# Editing a nanobody against an NADPH-dependent FMN reductase

The target, an NADPH-dependent FMN reductase from Comamonadaceae: MQIVPLDDIPSYNADLDGEAPPEPVARLKSAVAGADGLVLCSPEYNYGMPGVLKNAIDWASRPGFASPLKGKPALIMTASPGTAGGVRAQAQIRDALAATLARPLVRQHVAIANVASRIQDGRLVDAPTLDFIRAALEELLDEIALLAGARLNPSASPR

The starting nanobody: QVQLQESGGGLVQAGGSLRLSCAASGRTFSDYVMGWFRKAPGKEREFVAAIEWNFNSTYYADSVKGRFAFSRDNAKNTVYLQMNSLKPEDTAVYYCVAIRIVILVAPGFERILYWGQGTQVTVSS

Backbone model:
Amino acid sequence: MQIVPLDDIPSYNADLDGEAPPEPVARLKSAVAGADGLVLCSPEYNYGMPGVLKNAIDWASRPGFASPLKGKPALIMTASPGTAGGVRAQAQIRDALAATLARPLVRQHVAIANVASRIQDGRLVDAPTLDFIRAALEELLDEIALLAGARLNPSASPR
Amino acid sequence: QVQLQESGGGLVQAGGSLRLSCAASGRTFSDYVMGWFRKAPGKEREFVAAIEWNFNSTYYADSVKGRFAFSRDNAKNTVYLQMNSLKPEDTAVYYCVAIRIVILVAPGFERILYWGQGTQVTVSS
């Protein structure tokens, strides 16, 4: 799995959206284009996704209706220190991804409540939470395989 | 893109064993989640097993847990699925896949990114 941090991506500006976009944008778009599936990891700020995540979606959604996000399976994971686990960020991210023609998974949301109590030594250690995330990742893999039906090689089994 | 070649399928009696092989060419496995899926007649395609490239991260469907084991040979660029204690319900076409997952991480989520397979939990016996 490849992690792409979003903090060096300049604010979306249509005047910069040409044949030679800024290098961090080109890196983001290349990574999304080469991915079979995405995981979007976000806190919730002010009942929504952080501005840097929305900015990344704005860039990665270009060109409109033909972007690297089009048709891309995506798992959304949110977390908060409170009891809701970022459910409003979940809704906002899901709506933004739908507008880009991406494919956010239809499943029970990965919205991690009380996240500070689940971390030890800088790592998520809560076993029920880890099992829930693992199950969500398995569903992402299954969705990727479903969409990629023609790319699977059937020669591994008897006919 | 990576090219995959499955082998090792066949006919076996219930309770028997098979080892499936998936050899890659063109690229190494290090950038991929390697997985096995299966499709039985009259059933939807289902996840069987996956391995994350960090050596400590294997995933199995509940229906195969304890019976199937994923392994790899880096020198041969090949992954294996050892299928033991086979049941009639395991009859299917088995597919090997190489999956690239990209994680888009908003600032402030970094504290959660270290979830997963790298932390040893020891419970005293």
């Amino acid at each position: 799995m490849q992690i792409v941090p979003l903090d060096d991506i300049p604010s979306y500006n249509a005047d910069l959206d040409g044949e030679a976009p800024p290098e961090p944008v080109a890196r983001l778009k290349s990574a999304v284009a080469g991915a079979d599936g995405l995981v979007l990891c976000s806190p919730e700020y002010n009942y929504g996704m952080p501005g840097v995540l929305k900015n990344a979606i704005d860039w990665a959604s270009r060109p409109g209706f033909a972007s690297p996000l089009k048709g891309k399976p995506a798992l959304i994971m949110t977390a908060s220190p409170g009891t809701a686990g970022g459910v409003r960020a979940q809704a906002q991210i899901r709506d933004a991804l739908a507008a880009t023609l991406a494919r956010p998974l239809v499943r029970q949301h990965v919205a991690i409540a009380n996240v500070a109590s689940r971390i030890q030594d800088g790592r998520l250690v809560d076993a029920p939470t880890l099992d829930f995330i693992r199950a969500a990742l398995e569903e992402l893999l299954d969705e990727i395989a479903l969409l990629a039906g023609a790319r699977l090689n059937p020669s591994a089994s008897p006919r | 893109q990576v090219q995959l070649q499955e082998s090792g399928g066949g006919l076996v009696q219930a309770g028997g064993s098979l080892r499936l092989s998936c050899a890659a060419s063109g690229r190494t496995f290090s950038d991929y989640v390697m997985g096995w899926f299966r499709k039985a007649p009259g059933k939807e395609r289902e996840f069987v097993a996956a391995i994350e490239w960090n050596f400590n991260s294997t995933y199995y469907a509940d229906s195969v847990k304890g019976r199937f084991a994923f392994s790899r040979d880096n020198a041969k660029n090949t992954v294996y699925l050892q299928m033991n204690s086979l049941k009639p319900e395991d009859t299917a076409v088995y597919y090997c896949v190489a999956i690239r997952i990209v994680i888009l991480v908003a600032p402030g989520f970094e504290r959660i990114l270290y979830w997963g397979q790298g932390t040893q939990v020891t419970v005293s016996s």

The nanobody's CDR3 lies like an extra β-strand between target segments Q2–V4 and D36–C41, hydrogen-bonding to both backbones. Its framework and CDR2 lean against the target helix carrying R134, E138 and L141. Numbering is sequential along each chain and follows no antibody scheme.

All structures and changes in binding here come from computation, not experiment. Each step edits the best design so far, called the working design.

## Step 1: L104R and P107N

Binder L104 rests against target V4, L6 and L40, and P107 against target V52. The pair is predicted to be very harmful, and no reliable pose emerges. Burying arginine among aliphatic side chains is a likely cause, though P107N may contribute.

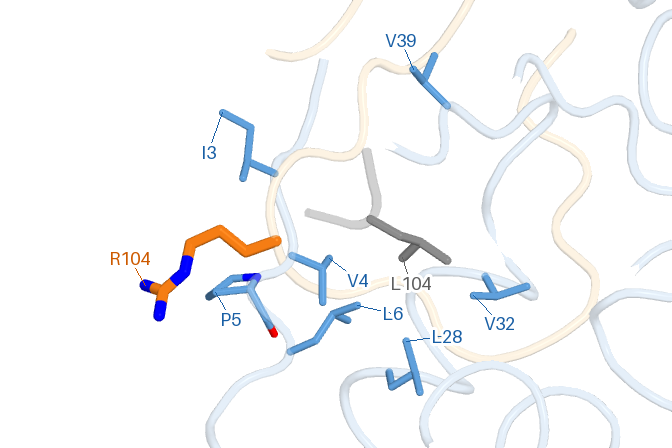
L104R overlaid on the earlier pose, with the old side chain gray, the new one orange and target residues, including V4, L6 and L28, blue. Throughout, dashed lines are the polar contacts of just the one model drawn; the text goes by what most predictions agree on, which may be fewer bonds.

## Step 2: I101L

Binder I101 touches target M1 and pairs with the Q2 backbone. Predicted affinity hardly moves, so the edit is dropped. Leucine keeps these contacts and adds target G37 and L141, apparently an equivalent fit.

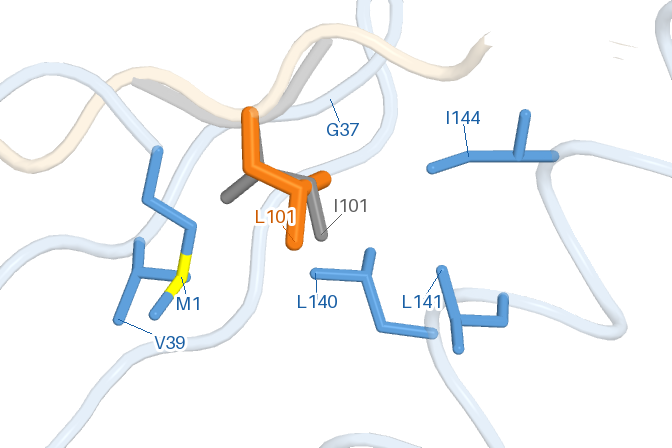
I101L among target M1, G37 and L141.

## Step 3: I101Y and G108D

The same isoleucine changes along with G108, which only grazes target P43 and Y45. This variant is predicted to bind far worse and cannot be placed with confidence. Either tyrosine's bulk or replacing a flexible glycine with an acid could be responsible.

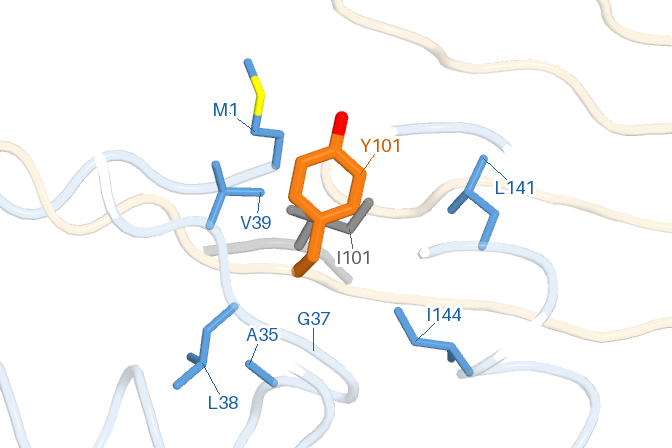
I101Y near target M1, G37, L141 and I144.

## Step 4: Y114F

Binder Y114 lies against target G122 and R123. Removing its hydroxyl is predicted to be harmless, but brings no gain and is not kept. Phenylalanine has no lasting target contact, which suggests that the original packing contributes little.

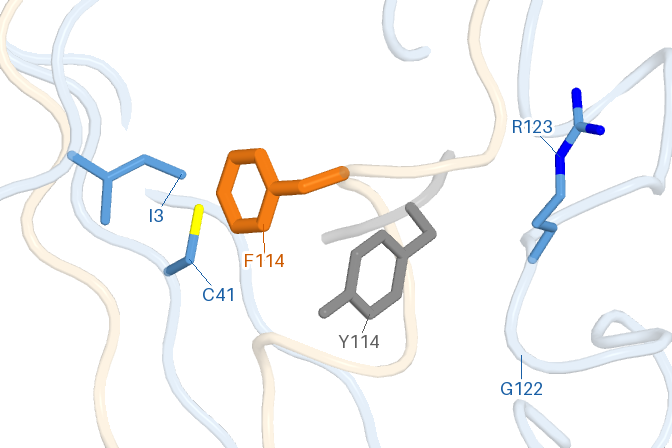
Y114F near target G122 and R123.

## Step 5: P107E and I112R

Binder P107 meets target V52, while binder I112 meets target A79 and V115. Predicted binding is about the same, and the working design stands. Glutamate only brushes the target around D7, and arginine settles against target G122, so both charges may escape burial.

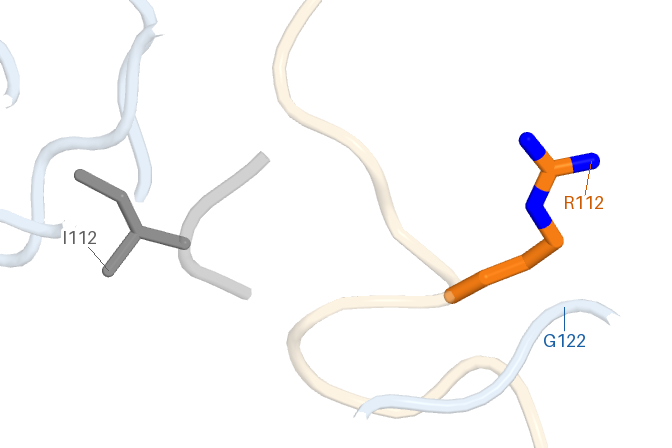
I112R beside target G122, with the old binder overlaid on the new pose.

## Step 6: L104V

This edit shortens the leucine that contacts target V4, L6 and L40. It is predicted to be neutral and is set aside. Of those three, valine reaches only L6, but its backbone bonds to target V39 and C41 survive. A smaller hydrophobe seems sufficient.

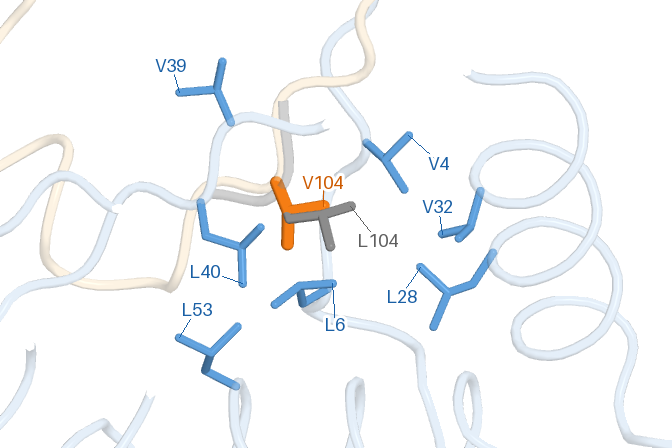
L104V among target V4, L6 and L40.

## Step 7: F109W and L113M

Binder F109 covers target C41, S42, P43 and T78, and L113 touches target I3. With predicted affinity essentially unchanged, neither edit is kept. Tryptophan trades target P43 for M77 and A79, while methionine moves to target V115, I119 and L124, probably an even exchange of packing.

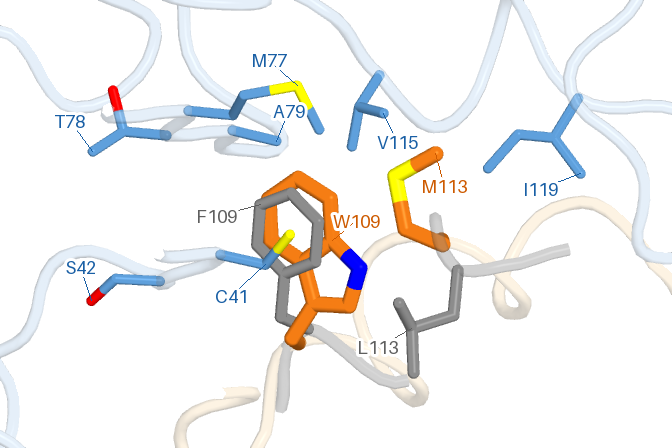
F109W and L113M with target C41, M77, A79 and V115.

## Step 8: R100S and I112L

Binder R100 hydrogen-bonds to target Q2 and leans on A35; binder I112 contacts target A79 and V115. The edits are predicted to make little difference and are left behind. Serine retains the backbone bonds to target D36 and G37, which may matter more than the side chain. Leucine finds target V115, I119 and L124.

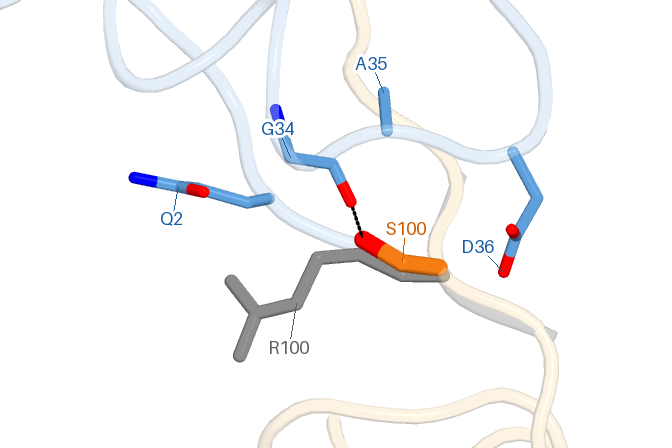
R100S beside target Q2, A35 and D36.

## Step 9: I103T and P107V

Binder I103 nestles among target M1, I3 and V39, and P107 sits on target V52. Predicted affinity is lower, and the pose is too uncertain to read. Threonine may be too polar for this patch, or the loop may miss proline's rigidity.

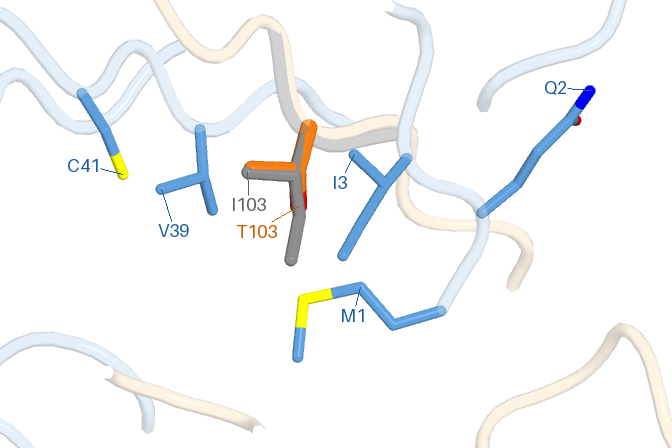
I103T near target M1, I3 and V39.

## Step 10: A106V

Binder A106 pairs with the backbone of target C41 and touches S42. Valine is predicted to be helpful and enters the working design. It keeps both contacts and also reaches target P43, P50, V52 and L53. Its two extra carbons probably fill a hydrophobic hollow that alanine leaves open.

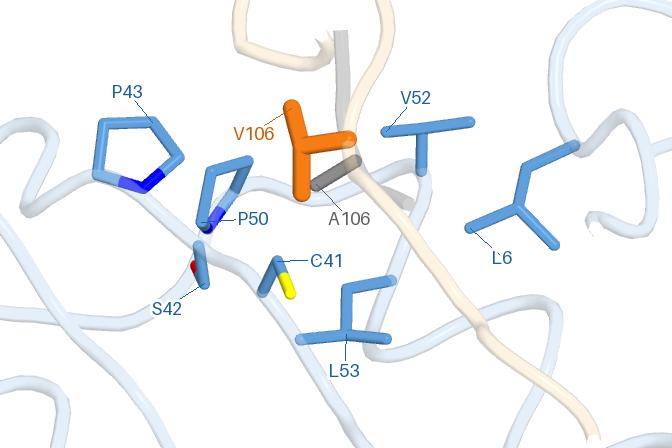
A106V among target P43, P50, V52 and L53.

## Step 11: N54Y

In CDR2, N54 just skims target M1. The tyrosine variant is predicted to bind better, so N54Y is carried forward with A106V. The ring lies on target M1 and I3, plausibly covering exposed nonpolar surface, and neighbouring binder F55 gains contact with target L137.

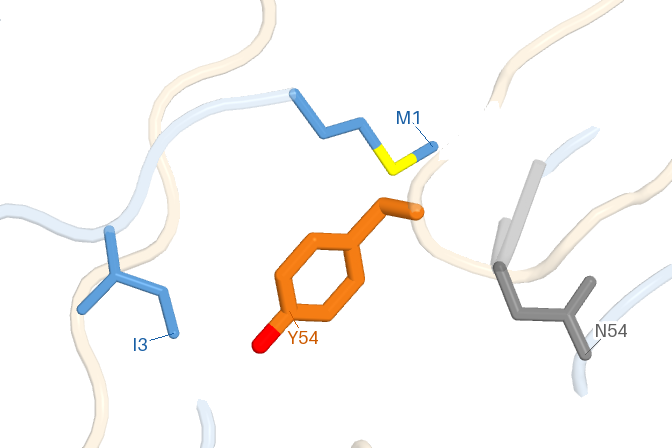
N54Y beside target M1 and I3.

## Step 12: I101Y

Binder I101, now touching target M1 and I144, becomes tyrosine with no accompanying edit. Predicted affinity falls sharply. The ring adds target G37, L140 and L141, although binder F37 and E44 lose contacts with the target helix. Crowding or a buried hydroxyl could explain why tyrosine is costly where leucine is tolerated.

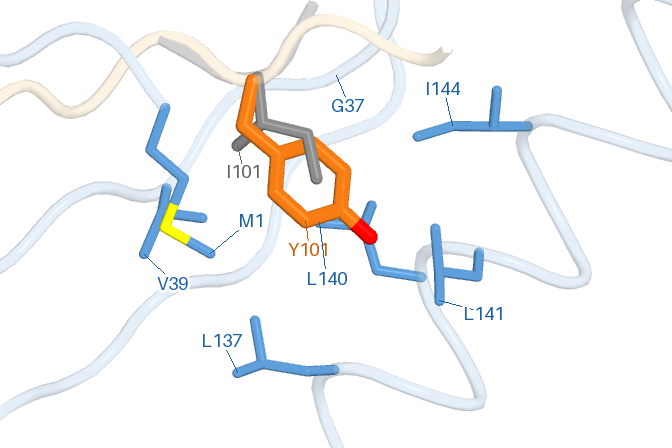
I101Y among target M1, L140, L141 and I144.

## Step 13: I103M and I112S

Binder I103 contacts target M1, I3 and V39, while binder I112 now meets the target's C41, I112 and L124. Together the edits are predicted to be very harmful. Methionine keeps the same partners, whereas serine scarcely reaches the target. Lost packing is plausible, but position 112 accepts arginine in step 5, so losing the strand-favoring β-branch at 103 may also matter.

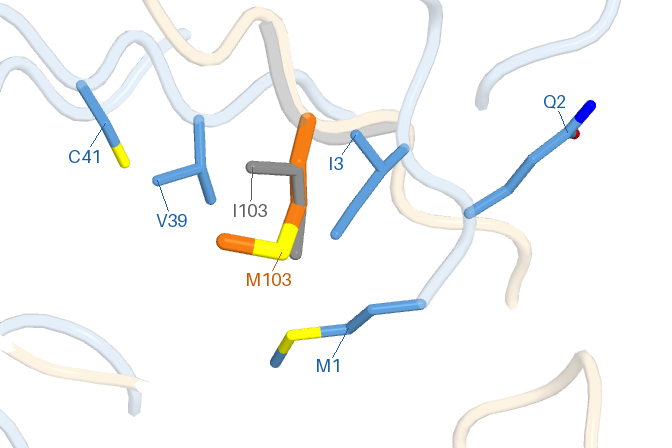
I103M among target M1, I3 and V39.

## Step 14: S57G and I101R

Binder S57 lightly brushes target R134, and I101 lies against target M1 and I144. Binding is predicted to be much worse, with no dependable pose. Arginine in a hydrophobic slot is the likelier cause, though glycine could also loosen CDR2.

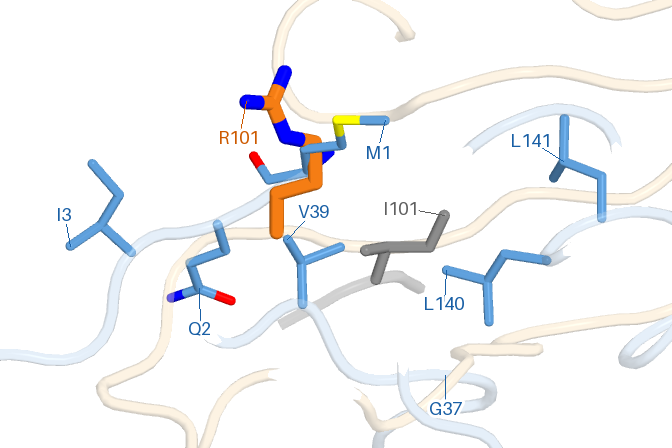
I101R overlaid on the earlier pose, near target M1, V39 and L141.

## Step 15: F55M and Y59A

Binder F55 bridges target M1 and L137, and Y59 spreads across target R134, L137, E138 and L141. Replacing both gives far lower predicted affinity. Neither new side chain holds a stable contact, suggesting that at least one ring is an important anchor.

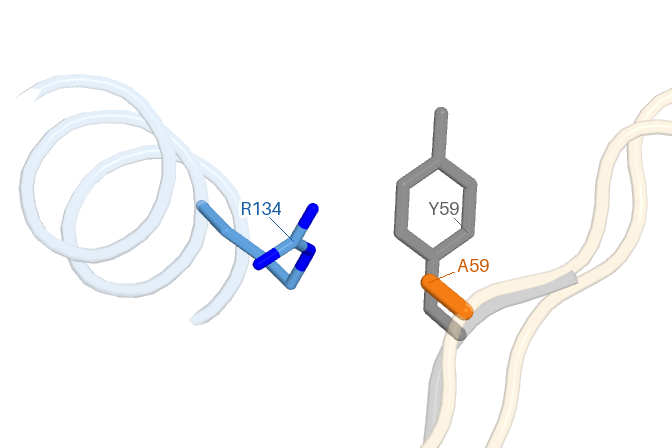
Y59A near target R134, with the old binder overlaid on the new pose.

## Step 16: P107E

Binder P107 now touches target D7 as well as V52. Glutamate is predicted to be harmful here. Its carboxylate lands close to D7, suggesting repulsion. The neutral result in step 5 may reflect a differently seated loop, since that variant has I112R and lacks A106V.

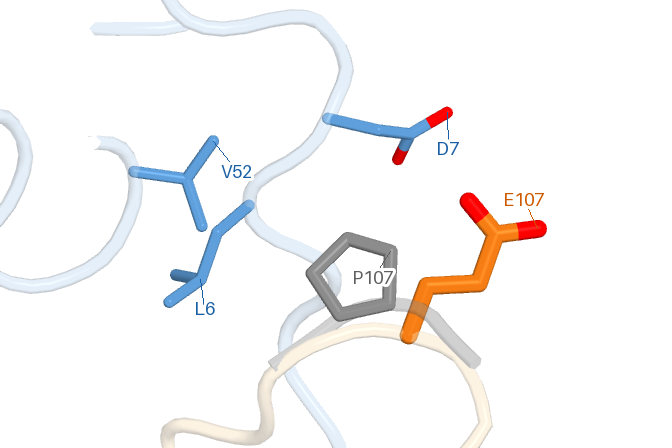
P107E near target L6, D7 and V52.

## Step 17: E52D and W53D

Binder E52 touches target M1, while W53 has no persistent partner on the target. Predicted affinity is higher, and both edits join the working design. Binder D52 still touches M1 and D53 remains unengaged, so the contacts do not explain the gain, and neither edit can be credited alone.

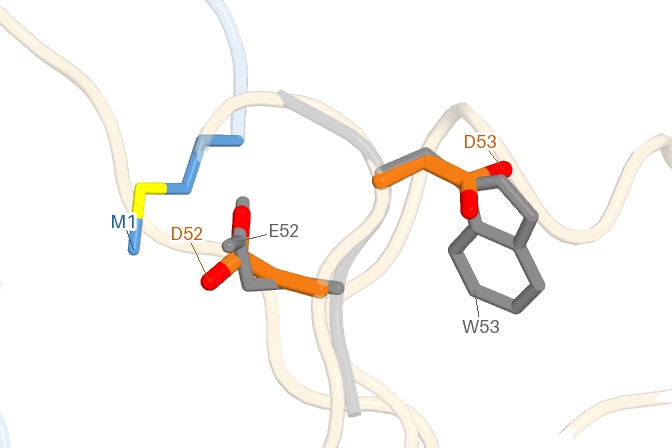
E52D and W53D near target M1.

## Step 18: Y59E and L104I

Binder Y59 covers target R134, L137, E138 and L141, and L104 contacts target V4, L6 and L40. The variant is predicted to bind much worse. Glutamate ends up near target E138, and isoleucine's side chain reaches only target L6. Because valine tolerates a similar loss in step 6, swapping the ring for a repelling charge is the stronger suspect.

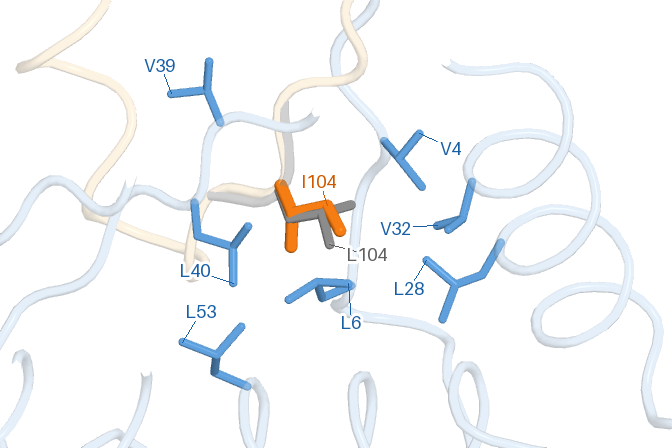
L104I among target V4, L6 and L40.

## The final design

The best design comes from step 17 and carries E52D, W53D, N54Y and A106V. It is predicted to bind far better than the start, with a confidently modelled interface.

Its sequence: QVQLQESGGGLVQAGGSLRLSCAASGRTFSDYVMGWFRKAPGKEREFVAAIDDYFNSTYYADSVKGRFAFSRDNAKNTVYLQMNSLKPEDTAVYYCVAIRIVILVVPGFERILYWGQGTQVTVSS

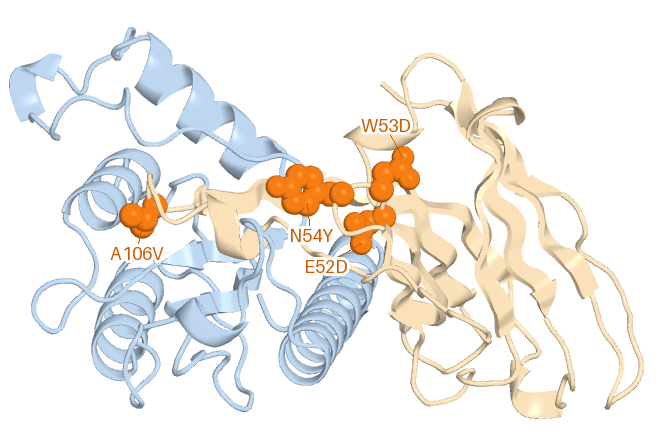
The final complex, with the target pale blue, the binder pale orange and the side chains changed by E52D, W53D, N54Y and A106V as orange spheres.

## What this target wants

The predictions favor a CDR3 strand, binder residues 100–106, that pairs with the target backbone and presents mostly aliphatic side chains. That means isoleucine or leucine at 101, leucine or valine at 104, valine over alanine at 106, and probably isoleucine at 103. In CDR2 they favor tyrosine at 54, over target M1 and I3, and keeping the rings at 55 and 59 against the helix, though those two are tested only in paired edits. Aspartates at 52 and 53 are favored together, for no evident reason.

Binder positions 100, 109, 113 and 114 each tolerate the one substitution tried. The predictions argue against tyrosine at 101 and, less directly, against arginine at 101 or 104. Acids are also best avoided where they face the target's own, at binder 107 beside target D7 and probably at binder 59 beside target E138.